The starting design was a 91-residue minibinder aimed at a Planctomycetota protein containing a dinitrogenase iron-molybdenum cofactor biosynthesis domain.

Target sequence: MKIAVTSTGKTSDSQVDQRFGRAAYFIIVDTETMDFSAIENENVAAAGGAGISSAKAVIDACAEVVLTGNCGPNAERTLSVAGVKLYTGVAGTVSEAIELFRNGNLAEAGGPNVQSRFGTGN

Starting binder: PSELVKEVIKLIYKRMKKNGNFKERTFEKLAELVEELAELNPEHLREFKEQIEAKGSTTVADLIVWIIDYADEAKRELGGDDDDDDDDDDD

Modelled complex:
Amino acid sequence: MKIAVTSTGKTSDSQVDQRFGRAAYFIIVDTETMDFSAIENENVAAAGGAGISSAKAVIDACAEVVLTGNCGPNAERTLSVAGVKLYTGVAGTVSEAIELFRNGNLAEAGGPNVQSRFGTGN
Amino acid sequence: PSELVKEVIKLIYKRMKKNGNFKERTFEKLAELVEELAELNPEHLREFKEQIEAKGSTTVADLIVWIIDYADEAKRELGGDDDDDDDDDDD
């Protein structure tokens, strides 16, 4: 699966960026291959709508999970509709965040932004 | 549900099927947002429909972003201003 981590830099040694919409980079990790790639966020200097636009970029990158510090309500809702799981309050380096996620040591962001009961197998 | 709601839901379904990676959960959430927008402001729902029709190709991400933008605008028009331009989507 693919994980997106907001990052202050291009590498997995970079710190998790605490702002989702205006993060400097998204680090995309394929957990099957452990390949890392960096996407420079074009929304860092946007006048408005950065959260929604960054959510779109993550969805277009085919991420199934987002690890970040803070995430605004419009970005959160956008990710939820797309079925992308959101983890907030994440700190440390990108590689540390990925390890915490893989070990089950991150708490999913609260509420229905992660899962809808519509159309899923009950 | 109004005829406009049914028309928009059909249009979304066709566009999602055209993309070749149909996710039922996402479709159901989009249908829910269509119904929400119809209740908040039916003219914004018509504008959403027209935006989809004006584009020959739309991604699922486009559909999600557009309907959420219209819904937020409709909520703000009803007297809620919960979202400043400077602080959108960043906590």
């Amino acid at each position: 699966m693919k994980i997106a981590v907001t990052s202050t830099g291009k590498t997995s040694d970079s710190q998790v960026d605490q702002r989702f919409g205006r993060a400097a980079y998204f680090i995309i990790v394929d957990t099957e291959t452990m390949d890392f790639s960096a996407i420079e966020n074009e929304n860092v200097a946007a006048a408005g709508g950065a959260g929604i636009s960054s959510a779109k970029a993550v969805i277009d990158a085919c991420a199934e999970v987002v690890l970040t510090g803070n995430c605004g309500p419009n970005a959160e809702r956008t990710l939820s509709v797309a079925g992308v799981k959101l983890y907030t309050g994440v700190a440390g380096t990108v590689s540390e965040a990925i390890e915490l996620f893989r070990n089950g040591n991150l708490a999913e962001a609260g509420g229905p932004n992660v899962q809808s009961r519509f159309g899923t197998g009950n | 549900p109004s005829e406009l709601v049914k028309e928009v839901i059909k249009l979304i379904y066709k566009r999602m099927k055209k993309n070749g990676n149909f996710k039922e959960r996402t479709f159901e959430k989009l249908a829910e947002l269509v119904e929400e927008l119809a209740e908040l402001n039916p003219e914004h729902l018509r504008e959403f429909k027209e935006q989809i029709e004006a584009k020959g190709s739309t991604t699922v991400a486009d559909l999600i972003v557009w309907i959420i933008d219209y819904a937020d605008e409709a909520k703000r028009e009803l007297g809620g201003d919960d979202d400043d331009d400077d602080d959108d989507d960043d906590d």

Binder helix 4 lay across two target helices, with Ala61, Ile64, Val65 and Ile68 covering a patch formed by target Ile52, Lys56, Ile59, Arg77, Thr78, Val81 and Ala82. From binder helix 2, Thr26, Lys29 and Leu30 gathered around target Val81. Binder Glu36 and Asp62 formed salt bridges with target Arg77 and Lys56, respectively, and the acidic tail reached target Arg19 and Arg22. All structures and outcomes here were computed, and none was confirmed by experiment.

## Variant 1: V65M + D89Y

V65M + D89Y was expected to make little difference. In helix 4, Met65 met the same target residues as valine, Ile52 and Lys56. In the tail, Asp89 had grazed target Ala50, Gly51 and Gly72, whereas Tyr89 rested on Arg19 in a shifted pose. The starting design remained the parent sequence.

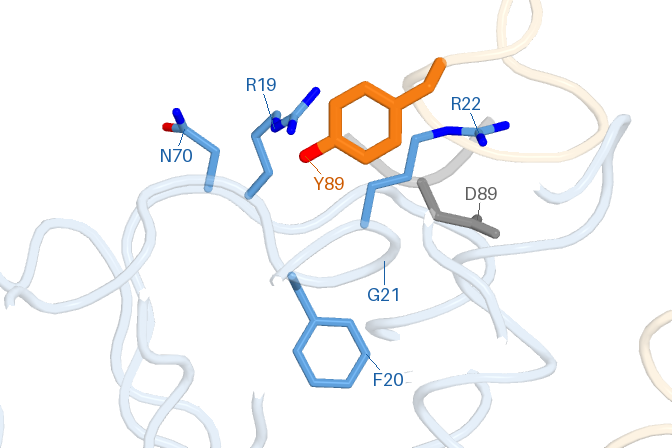
D89Y near target Arg19, Phe20 and Arg22, with the old binder overlaid on the new pose, the old side chain gray, the new one orange and target residues blue. Each close-up shows one of several predicted models, with close polar atoms joined by dashes; a bond that most other predictions lack is treated as absent in the text.

## Variant 2: I64F + D69E

I64F + D69E was expected to hurt badly. The binder could no longer be placed reliably. In helix 4, Ile64 had fitted against target Thr78, Val81 and Ala82, while Asp69 only brushed Ile52. A rigid ring may have crowded the Ile64 site, though neither mutation was tested alone.

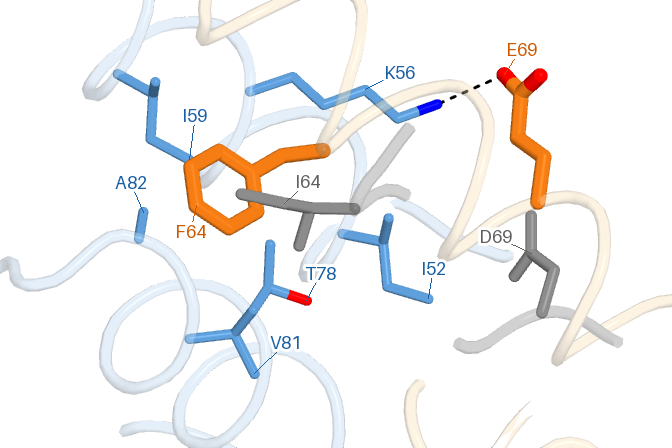
I64F + D69E with target Ile52, Thr78, Val81 and Ala82.

## Variant 3: E28W + K29Y

For E28W + K29Y, the expectation was that it would hurt severely. Both positions lay in helix 2, where Glu28 had no lasting target contact and Lys29 leaned on target Val81. Two bulky aromatics may have disturbed this edge, but no dependable pose emerged to show how.

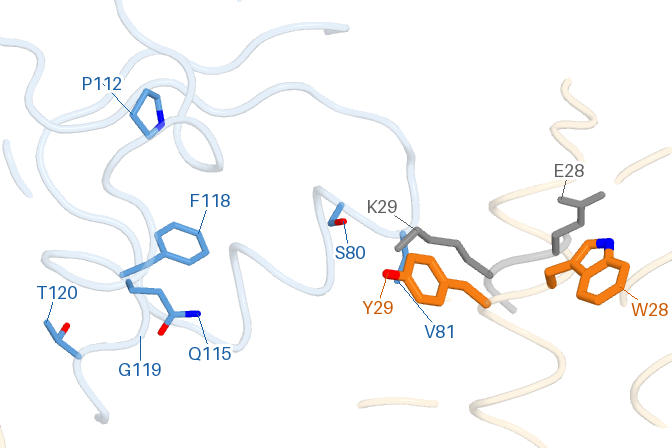
E28W + K29Y with target Ser80, Val81 and Phe118.

## Variant 4: E24Q + I64L

E24Q + I64L was expected to hurt greatly. The binder's placement became uncertain. Glu24 in helix 2 had not engaged the target, making Ile64 the likelier cause. Leucine branches farther from the backbone than isoleucine, so target Thr78, Val81 and Ala82 may select for shape as well as hydrophobicity.

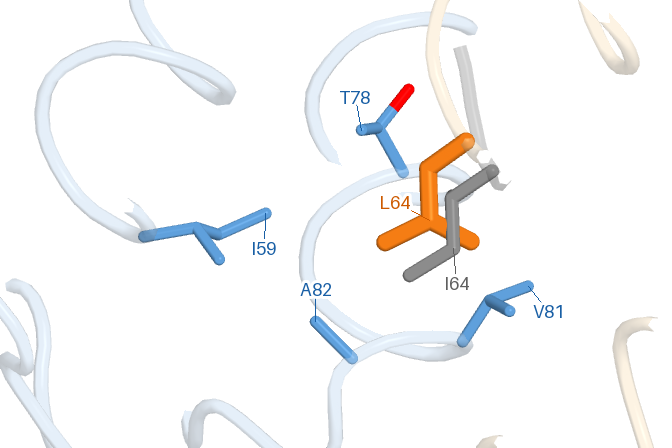
I64L with target Ile59, Thr78, Val81 and Ala82.

## Variant 5: A61S

A61S was expected to help. Serine kept alanine's contacts from helix 4 to target Lys56 and Ile59 and added a hydrogen bond to Asp60 as the pose adjusted. A small hydroxyl probably suited this border between nonpolar surface and a carboxylate. This variant became the parent sequence.

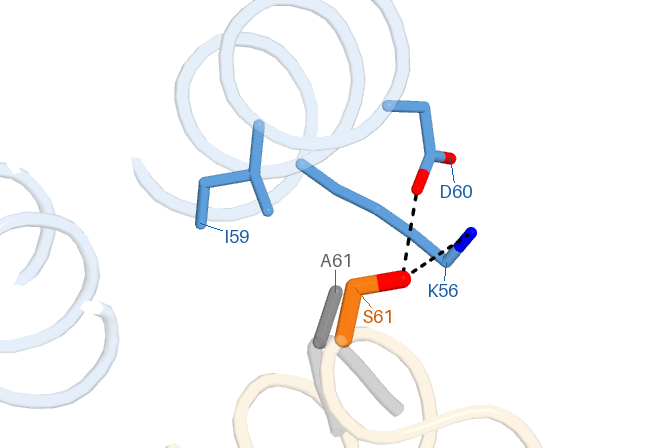
A61S with target Lys56, Ile59 and Asp60.

## Variant 6: D72F + D88I

No real change was expected from D72F + D88I. In helix 4, Phe72 replaced a hydrogen bond to target Asn74 with packing against it, possibly an even trade. In the tail, Ile88 lost aspartate's faint contact with target Arg19 and Arg22. Neither mutation was kept.

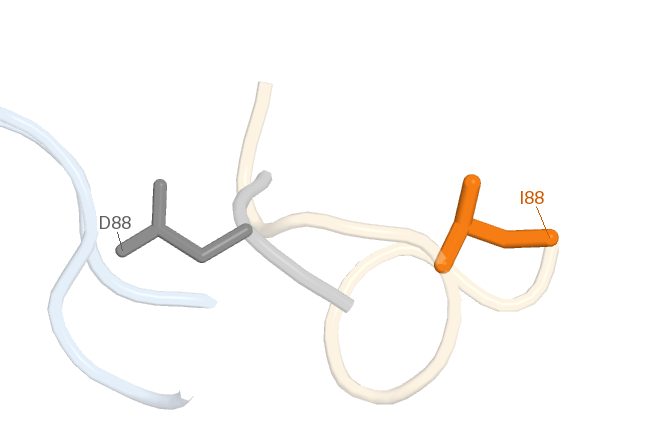
D88I, with the old binder overlaid on the new pose and no target residue close enough to draw.

## Variant 7: K23R + D91Y

K23R + D91Y was expected to hurt. Loop residue Lys23 had grazed target Ala82, and arginine also brushed Ala63, Glu64 and Val84. At the previously free terminus, Tyr91 met target Gly48 and Gly49, hydrogen-bonding to the latter's backbone. The pose moved, however: binder Thr26 left target Val81 for Ala82, and Lys29 lost a hydrogen bond to the Ser80 backbone. Displacing helix 2 may have outweighed the gains.

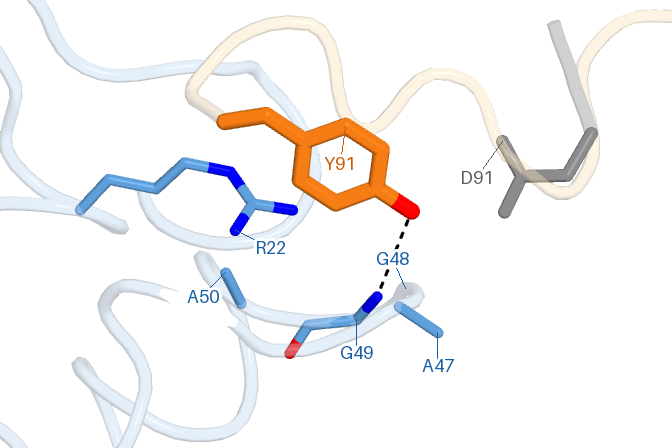
D91Y near target Gly48, Gly49 and Ala50, with the old binder overlaid on the new pose.

## Variant 8: I67L

On its own, I67L was expected to hurt. Neither side chain at this helix 4 position touched the target consistently, so contacts did not explain the result. The pose shifted, perhaps through altered packing within the binder.

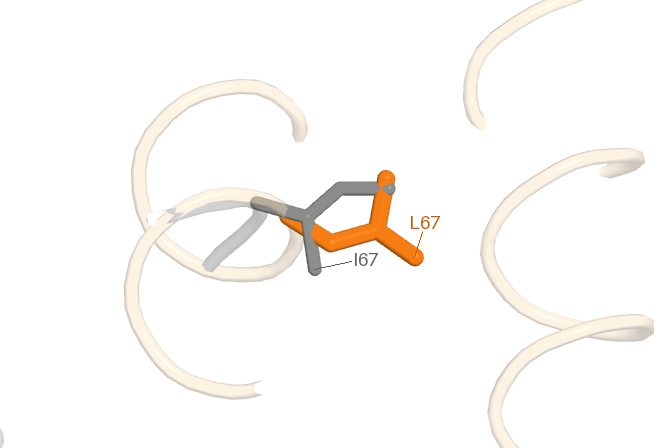
I67L, with no target residue close enough to draw.

## Variant 9: S61R + D91E

S61R + D91E was expected to hurt substantially. No trustworthy pose was found. Asp91 had been free of the target, whereas Ser61 had nestled against target Lys56 and Ile59 and bonded to Asp60. Arginine could pair with a carboxylate, but was plausibly too large here and repelled by Lys56.

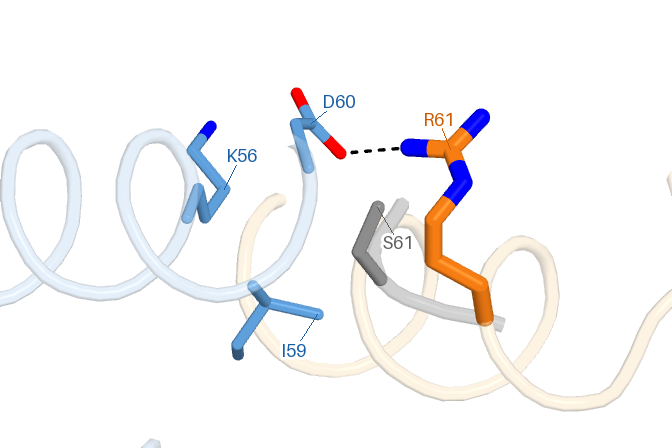
S61R with target Lys56, Ile59 and Asp60.

## Variant 10: L33F + K75R

The pair L33F + K75R was expected to hurt. In helix 2, Leu33 had lain against target Arg77, but phenylalanine met Val81 instead. In helix 4, Arg75 kept a like charge near target Arg77. The shifted binder lost its Glu36 salt bridge and the Lys29 hydrogen bond to target Ser80, which probably contributed.

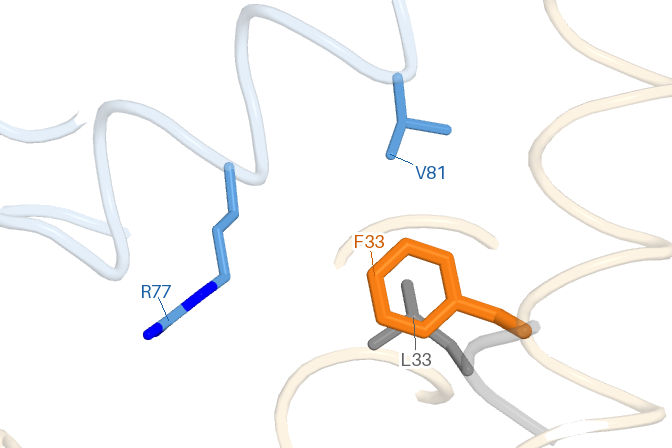
L33F with target Arg77 and Val81.

## Variant 11: I68W

I68W alone was expected to hurt sharply. Ile68 in helix 4 had spanned target Ile52, Asn74, Arg77 and Thr78, while tryptophan reached only Arg77 and Val81. Target Arg77 swapped its salt bridge from binder Glu36 to Asp72 and no longer sat near Lys75. Even with that repulsion relieved, the indole seemed too large to sit well.

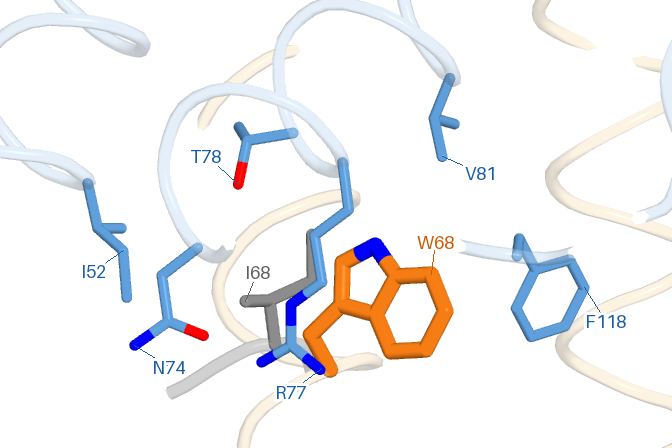
I68W with target Ile52, Asn74, Arg77, Thr78 and Val81.

## Variant 12: I68V + D91Q

I68V + D91Q was expected to help. Val68 retained target Ile52 and Asn74 but gave up Arg77 and Thr78 as the pose shifted. Residue 91 stayed clear of the target. A smaller branched side chain may have let helix 4 settle better, although removing the terminal aspartate's charge could also have mattered. Both mutations entered the parent sequence.

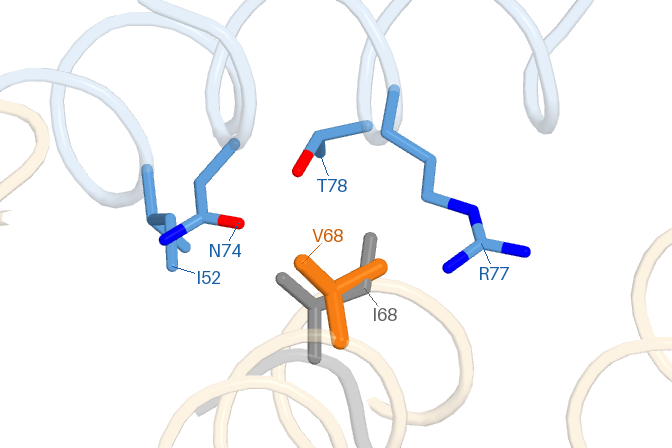
I68V with target Ile52, Asn74, Arg77 and Thr78.

## Variant 13: K23R

Taken alone, K23R was expected to be neutral. Arginine turned a glancing loop contact with target Ala82 into a hydrogen bond to its backbone, and the pose moved. A peripheral bond competing with water may be worth little. The mutation was not kept.

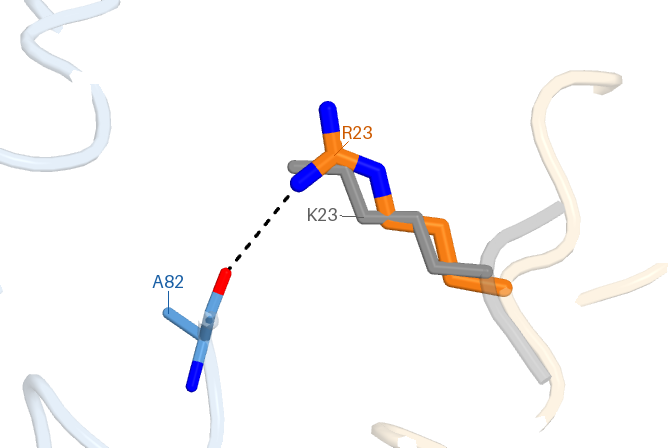
K23R with target Ala82.

## Variant 14: V68A + D86V

V68A + D86V was expected to hurt heavily. Ala68 kept target Ile52 but lost Asn74, and Val86 in the tail lost aspartate's light touch on target Pro73. Alanine may have underfilled the site that tryptophan seemed to crowd, though the tail mutation could share the blame.

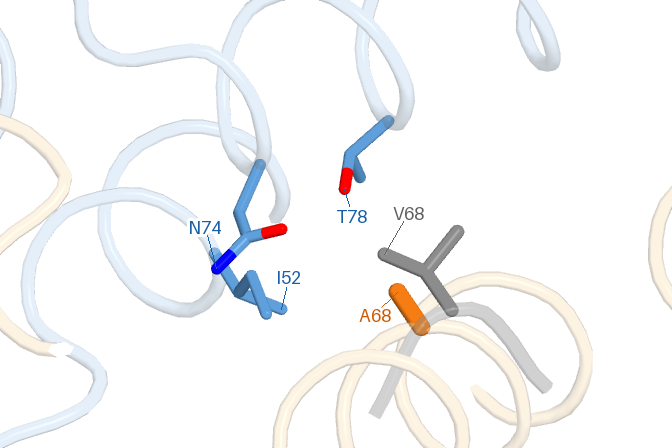
V68A with target Ile52, Asn74 and Thr78.

## Variant 15: D90L

D90L was expected neither to help nor to hurt. In this parent sequence, Asp90 no longer held the target steadily, and leucine did not either, despite a shift in pose. The starting design's salt bridges from this tail position thus seemed dispensable. Aspartate stayed.

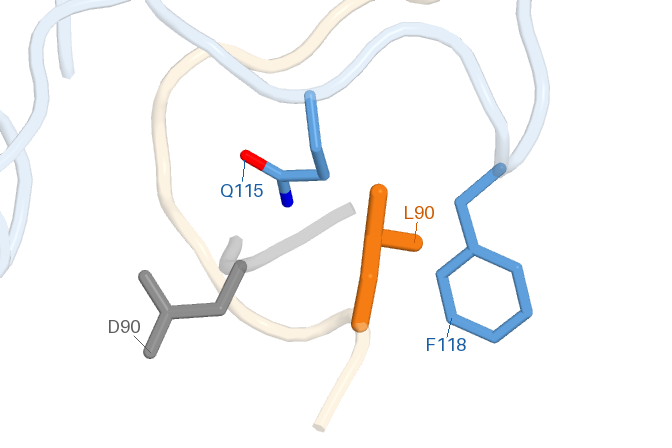
D90L near target Gln115 and Phe118, with the old binder overlaid on the new pose.

## Variant 16: V65A + D84S

V65A + D84S was expected to help. Ala65 released target Ile52 but kept Lys56, and Ser84 in the tail gave up weak contacts with target Pro73 and Asn74. In the adjusted pose, binder Asp62 pressed against target Lys56 and Gln91 reached Asn70. Less bulk may have eased the seating of helix 4, but methionine had been tolerated at 65, and neither mutation was isolated. This became the parent sequence.

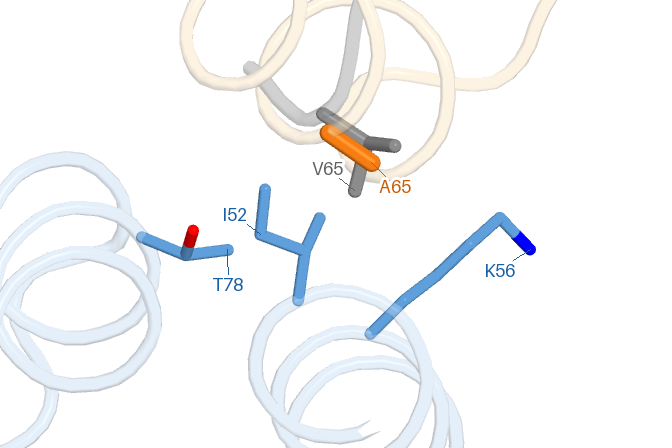
V65A with target Ile52, Lys56 and Thr78.

## Variant 17: K23R + V60T

K23R + V60T was expected to leave things much as they were. Arg23 again replaced lysine's marginal contact with a hydrogen bond to the target Ala82 backbone. In helix 4, neither Val60 nor the similarly shaped threonine engaged the target. The parent sequence stood.

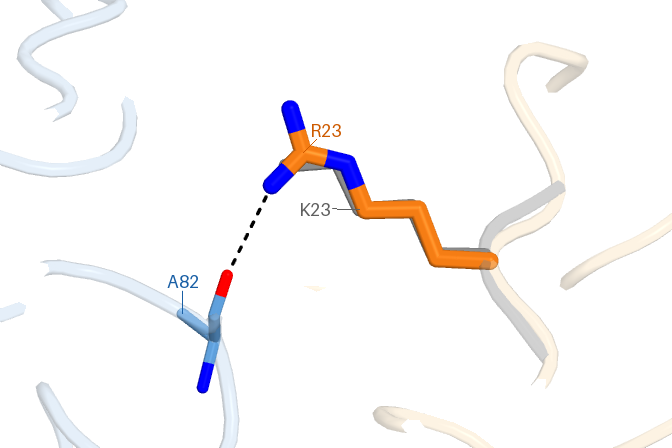
K23R with target Ala82.

## Final design

Variant 16 was the best overall, carrying A61S + V65A + I68V + D84S + D91Q. It was expected to be far better than the start, and its interface was predicted with confidence.

Final binder: PSELVKEVIKLIYKRMKKNGNFKERTFEKLAELVEELAELNPEHLREFKEQIEAKGSTTVSDLIAWIVDYADEAKRELGGDDDSDDDDDDQ

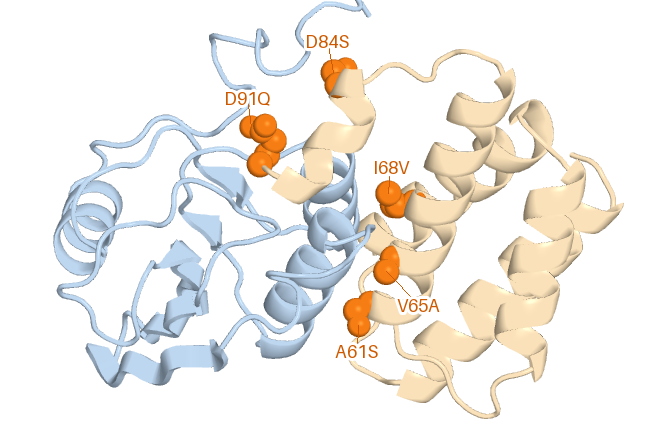
The final complex, with the target pale blue, the binder pale orange and side chains that differ from the start as orange spheres.

## What the target wants

The predictions favored compact side chains along binder helix 4: serine at 61 to reach target Asp60, isoleucine at 64 against Thr78, Val81 and Ala82, alanine at 65 beside Lys56, and valine at 68 against Ile52, Asn74 and Arg77. The support for Ala65 and Val68 came from paired mutations.

They also favored keeping binder Thr26, Lys29 and Leu30 around target Val81, Leu33 and Glu36 against Arg77, and Asp62 paired with Lys56. Extra contacts from position 23 or the tail gave no clear benefit by themselves.

The clearest mutations to avoid were I68W and I67L, each unfavorable alone. Pairs that replaced Ile64, put arginine at 61, shrank 68 to alanine or added aromatics to helix 2 also fared poorly in the predictions.